Ribonuclease P protein component 4, an archaeal protein, confronts a binder with chemically mixed ground. Charged side chains lie among prolines and valines on helices, strands and loops, so a partner must cover nonpolar patches without stranding polar groups away from water.

The target sequence is: MGRRHVGKRDAKDIARERIETLFGLAEKEALGGSTARAKRYVTLALRLGERHKVRAGHKRTYCPSCYAFFTPPKNLRVRTHNGRVSMTCLECGHIIRYPVKRPRA

The starting binder is a 116-residue nanobody: QLQLVESGGGLVQAGGSMRLSCAASGSSSNYAVGWHRQAPGKQRELVAMILRHGISYDDSVKGRFTISRDNTKNTVYLQMNSLKVEDTAVYYCARVDYGPDPWMYWGQGTQVTVSS

All structures and effects on binding here are computed predictions, not measurements. Numbering runs sequentially along each chain rather than by an antibody scheme. Every mutation is in the binder, and each mutant is compared with the parent sequence, the best design so far.

The first mutant combines M to E at position 49 with R to W at position 52, both in CDR2. M49 rests against target P72, while R52 forms a salt bridge with target E20 and a backbone hydrogen bond to target E27. The predicted effect is unfavorable for binding, and no reliable pose emerges. Either a charge beside proline or the loss of the salt bridge could be responsible.

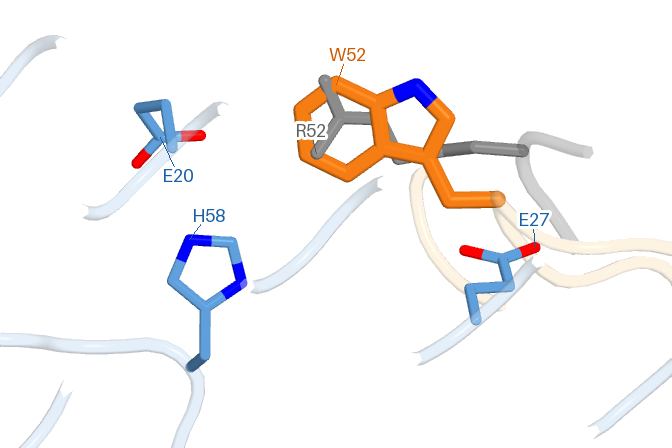
R to W at position 52 is overlaid on the parent pose near target E20, E27 and H58, with the old side chain gray, the new orange and target residues blue. Only one of the repeated predictions is pictured each time, with dashes for its possible hydrogen bonds; a bond that most other predictions lack is treated as absent in the text.

Binder H53 in CDR2 touches target G24, E27 and K28, and binder M104 in CDR3 touches target V85 and Y98. Introduce H to T at position 53 with M to Y at position 104, and predicted binding hardly shifts. The threonine hydrogen-bonds to target E27, while the tyrosine keeps methionine's partners and adds a backbone bond with target K101. The pair seems tolerated but is not kept.

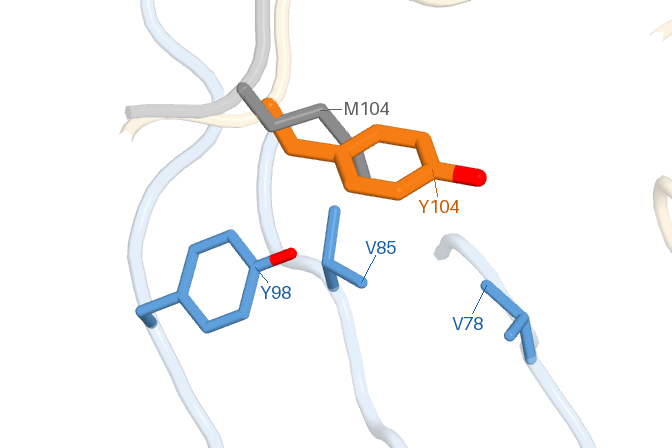
M to Y at position 104 is shown with target V78, V85 and Y98.

Y to W at position 105 enlarges a CDR3 residue that only grazes target K101. Computed binding is on par with that of the parent sequence, which stays. The tryptophan lies against target K101, R102 and P103, but binder W106 loses target T80, perhaps offsetting the gain.

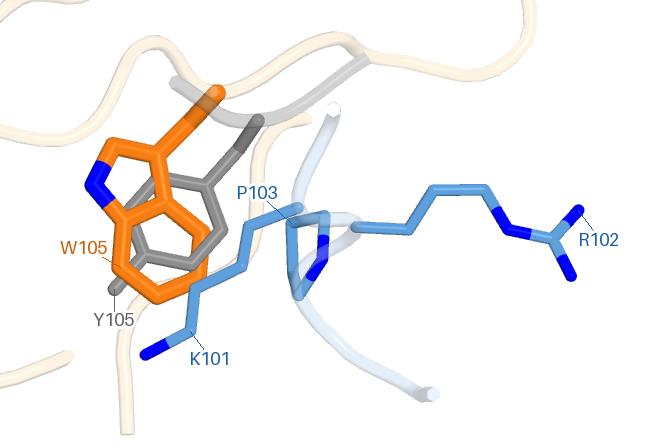
Y to W at position 105 is shown with target K101, R102 and P103.

M to L at position 49 and D to Y at position 58 alter CDR2 residues that meet target P72 and P73, respectively. With both installed, the nanobody is expected to be an inferior binder. It cannot be placed with confidence; either new shape may fit the prolines poorly.

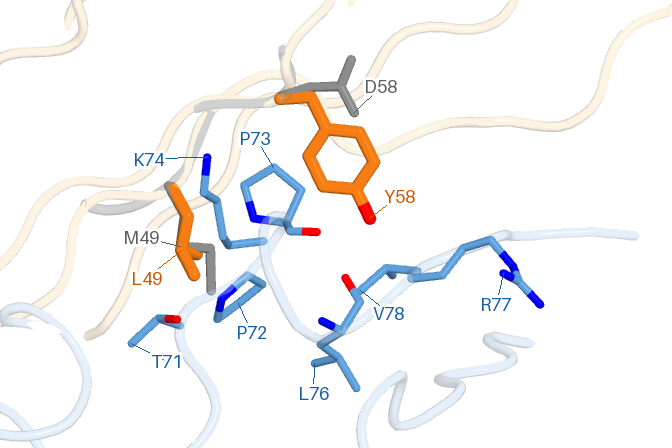
M to L at position 49 and D to Y at position 58 are overlaid on the parent pose near target P72, P73 and V78.

S to D at position 56 replaces a CDR2 hydroxyl that hydrogen-bonds to the backbone of target T71 and P72. Modelled engagement of the target wanes, leaving no dependable pose. Serine can donate a hydrogen bond to a backbone carbonyl, whereas a carboxylate cannot, which may explain the decline.

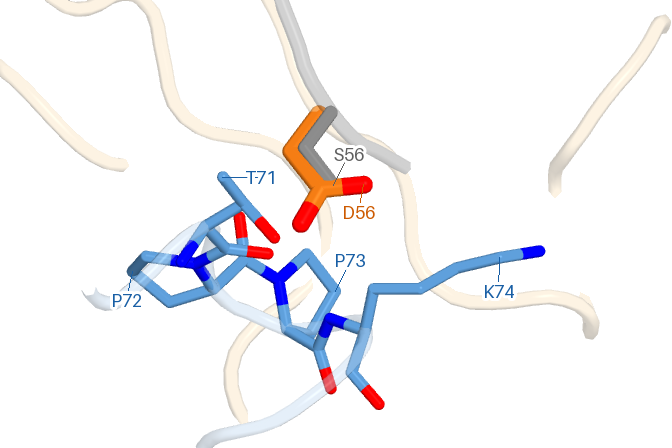
S to D at position 56 is overlaid on the parent pose near target T71 through K74.

S to E at position 56 presents a longer acid to the same stretch of target backbone. By the model's account, it likely diminishes binding. The pose is again uncertain, and extra reach apparently cannot substitute for a small donor.

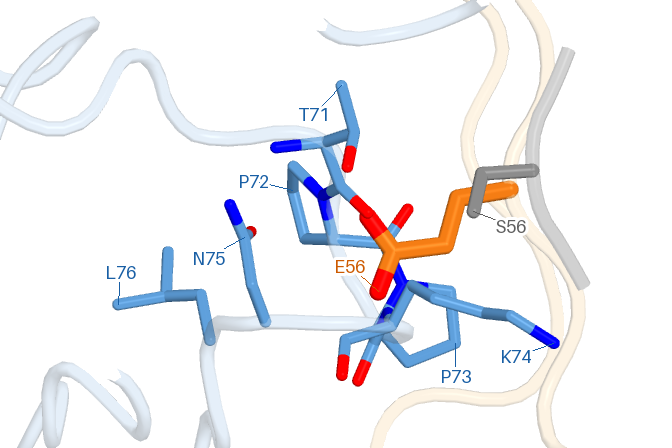
S to E at position 56 is overlaid on the parent pose near target T71 through L76.

G to R at position 99 replaces a CDR3 glycine that just brushes target K59. The computed effect is favorable for binding, and the mutation joins the parent sequence. The arginine merely skims target R60, so contacts do not explain the gain. Reduced loop flexibility is one possibility.

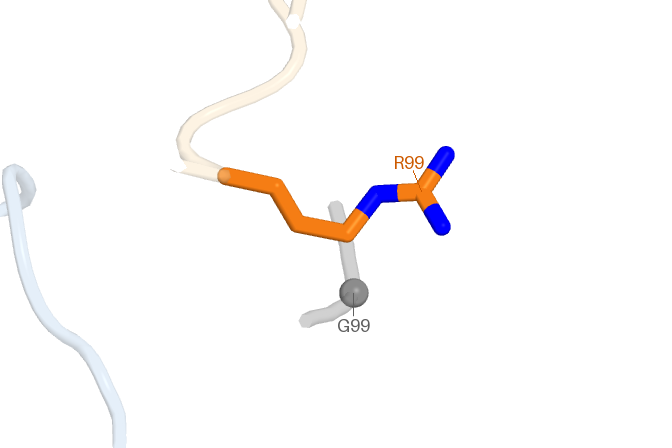
G to R at position 99 is shown with the old binder laid onto the new pose and no target residue close enough to draw.

In this new parent sequence, binder Y105 leans on target P103. Introduce Y to F at position 105, and the prediction shows no real shift in binding. The phenylalanine has no lasting target contact, while binder P102 picks up target K59. The hydroxyl appears dispensable, though tyrosine is retained.

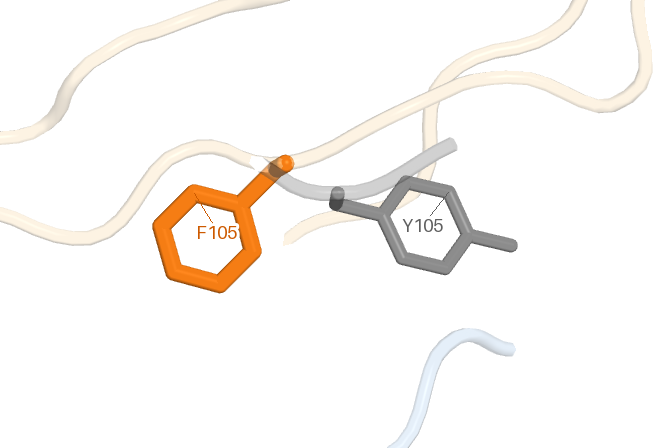
Y to F at position 105 is shown with the old binder laid onto the new pose and no target residue within drawing range.

G to R at position 54 replaces a CDR2 glycine lightly touching target E27 and L31. Predicted binding is far worse than that of the parent sequence, and no credible pose results. There may be no room for arginine beside the helix, or the loop may need glycine's backbone freedom.

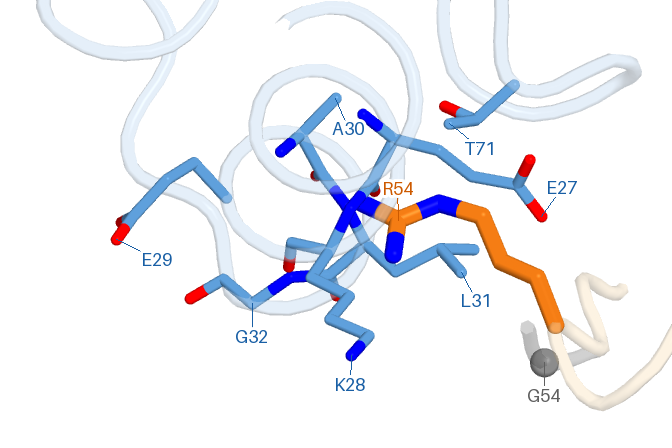
G to R at position 54 is overlaid on the parent pose near target E27, L31 and T71.

L to W at position 51 enlarges a CDR2 side chain seated against target E27 and T71. With tryptophan installed, the model describes a greatly inferior binder and finds no settled placement. The rigid double ring probably overfills the space between the target's helix and loop.

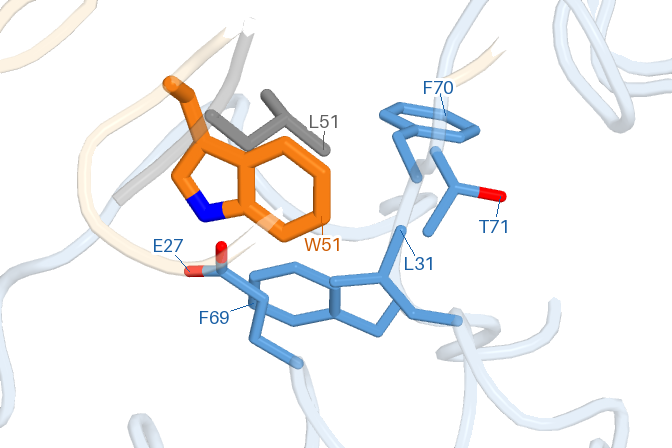
L to W at position 51 is overlaid on the parent pose near target E27, F69 and T71.

A to Y at position 32 changes a CDR1 residue with no persistent target contact. Predicted engagement intensifies greatly, and the mutation is carried forward. The tyrosine hydrogen-bonds to target E27, plausibly spanning a gap that alanine cannot. Elsewhere, binder P102 gains target Y98, and binder M104 loses target V85.

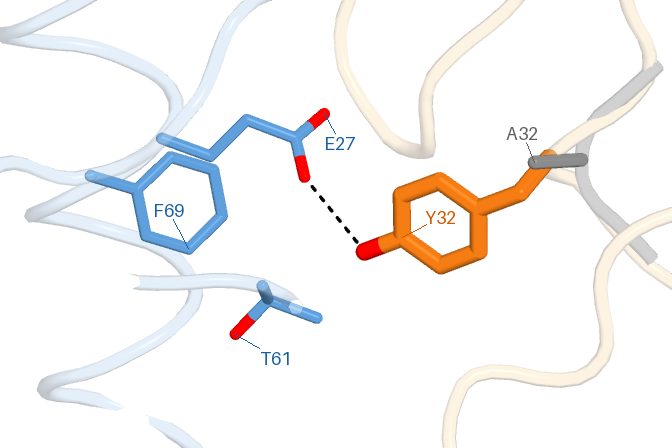
A to Y at position 32 is shown with target E27, T61 and F69.

The next mutant pairs L to D at position 51, beside target E27 and T71, with Y to L at position 105, beside target P103. The model suggests that this sharply diminishes binding, and it offers no trustworthy pose. Repulsion between the aspartate and target E27 is plausible, although neither mutation is tested alone.

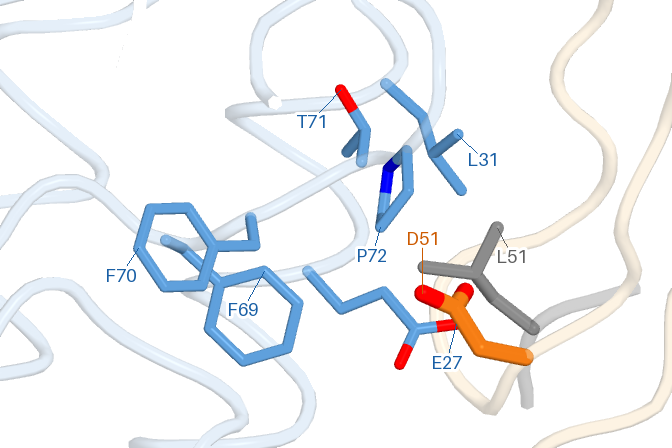
L to D at position 51 is overlaid on the parent pose near target E27, F69 and T71.

R to N at position 52 accompanies S to L at position 56. The arginine's backbone bonds to target E27, and the serine bonds to the backbone of target T71 and P72. The predicted effect is strongly unfavorable, with the pose unresolved. Leucine, like the two acids, lacks serine's hydroxyl, but losing arginine may also contribute.

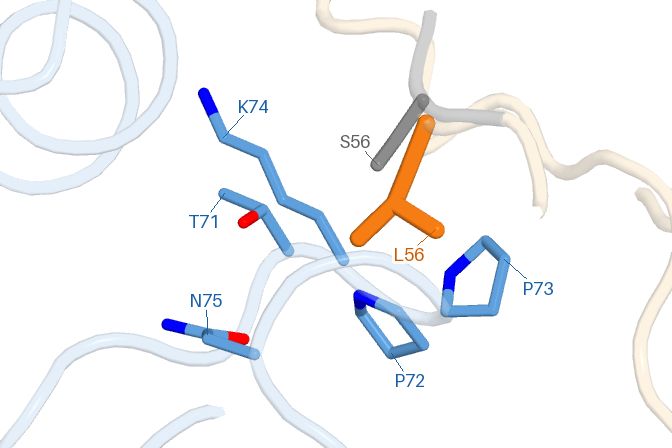
S to L at position 56 is overlaid on the parent pose near target T71 through N75.

Binder H53 still lies along target G24, E27 and K28. Introduce H to G at position 53, and the result is a steep decline in computed binding. The pose shifts, leaving glycine in faint contact with target L31 and F69 through P72. Binder R52 gains a salt bridge to target E27, but framework residues 43 to 45 lose contacts with target R79 and T80. Since threonine is tolerated in the earlier pair, having a side chain here may help orient the nanobody.

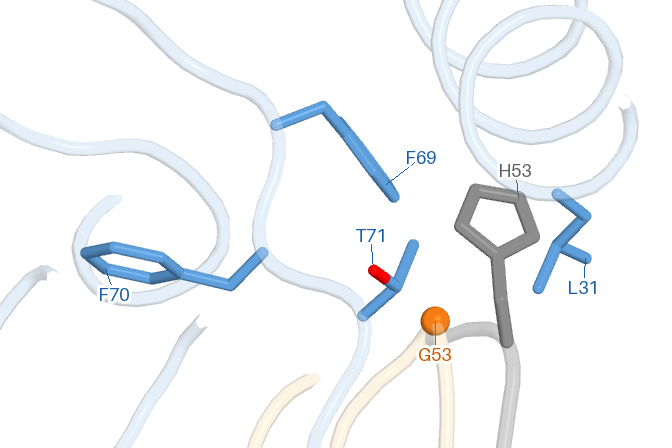
H to G at position 53 is shown near target L31, F69, F70 and T71, with the old binder laid onto the new pose.

R to Y at position 52 changes only the residue whose backbone, alongside that of binder H53, bonds to target E27. Modelled binding is much worse than that of the parent sequence, and no firm pose appears. Tyrosine could in principle keep a backbone bond, so arginine's charge near target E20 and E27 may be what matters.

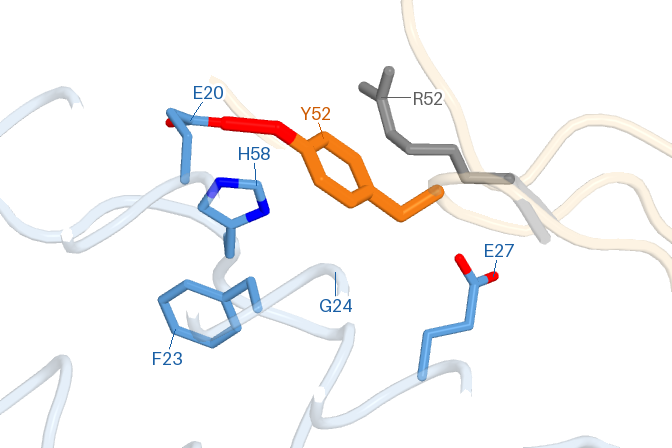
R to Y at position 52 is shown with target E20, F23, G24, E27 and H58.

M to A at position 49 shortens the side chain covering target P72. With alanine installed, the nanobody is predicted to be a far poorer binder. Alanine scarcely reaches the proline, and although binder Y32 now touches it, contacts with target T71, R79 and H81 are lost. Incomplete filling here seems to loosen the wider interface.

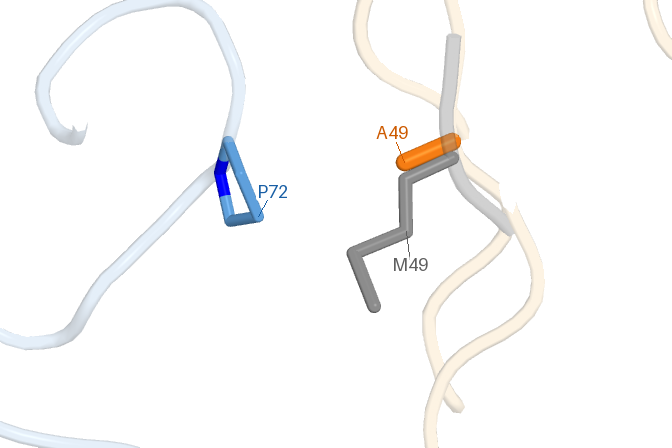
M to A at position 49 is shown with target P72.

M to L at position 49, now alone, offers target P72 a branched side chain of similar size. Computed engagement wanes sharply. Leucine still meets the proline, and contacts with target V85 and R104 appear, but binder L46 loses its backbone bond with target V78, and binder Y105 leaves target P103. Methionine's slender, flexible shape probably matters beyond its hydrophobicity.

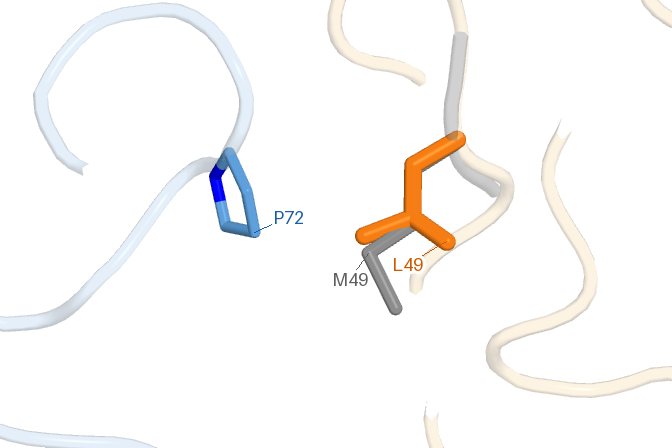
M to L at position 49 is shown with target P72.

I to T at position 55 in CDR2 comes with P to V at position 102 in CDR3. The isoleucine grazes target L31, and the proline rests on target R60 and Y98. According to the model, the pair likely enhances binding, and both are kept. Each new residue retains the same partners, while binder M104 regains target V85. Valine may let CDR3 settle differently, but neither mutation can be credited separately.

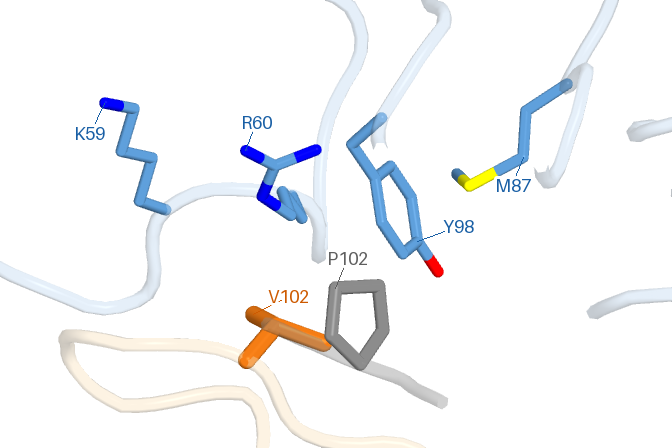
P to V at position 102 is shown with target K59, R60, M87 and Y98.

This mutant is the best overall, with predicted binding far better than at the start and a confidently modelled interface. It carries A to Y at position 32, I to T at position 55, G to R at position 99 and P to V at position 102.

Its sequence is: QLQLVESGGGLVQAGGSMRLSCAASGSSSNYYVGWHRQAPGKQRELVAMILRHGTSYDDSVKGRFTISRDNTKNTVYLQMNSLKVEDTAVYYCARVDYRPDVWMYWGQGTQVTVSS

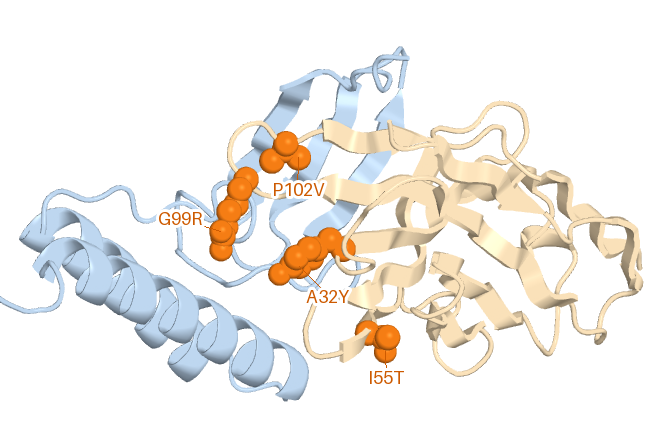
The whole final complex shows the target in pale blue, the binder in pale orange and side chains that differ from the start as orange spheres.

The predictions favor a binder that surrounds target E27 with hydrogen bonds, from a tyrosine at position 32 and the backbone at positions 52 and 53. Nearby they prefer leucine at 51, arginine at 52, a side chain such as histidine at 53 and glycine at 54. Against target T71 and P72, they call for flexible, nonpolar methionine at 49 and a small donor, serine, at 56.

Binder framework residues 43 to 46 run along target V78 through H81, and binder V102, M104 and W106 supply nonpolar contacts around target V85, Y98 and V100. Arginine is favored at binder position 99 for unclear reasons, T55 and V102 are favored as a pair, and position 105 accepts different aromatic rings. The changes to avoid cluster in CDR2: shortening or branching at 49, bulk at 51 or 54, an aromatic ring at 52, glycine at 53 and an acid at 56.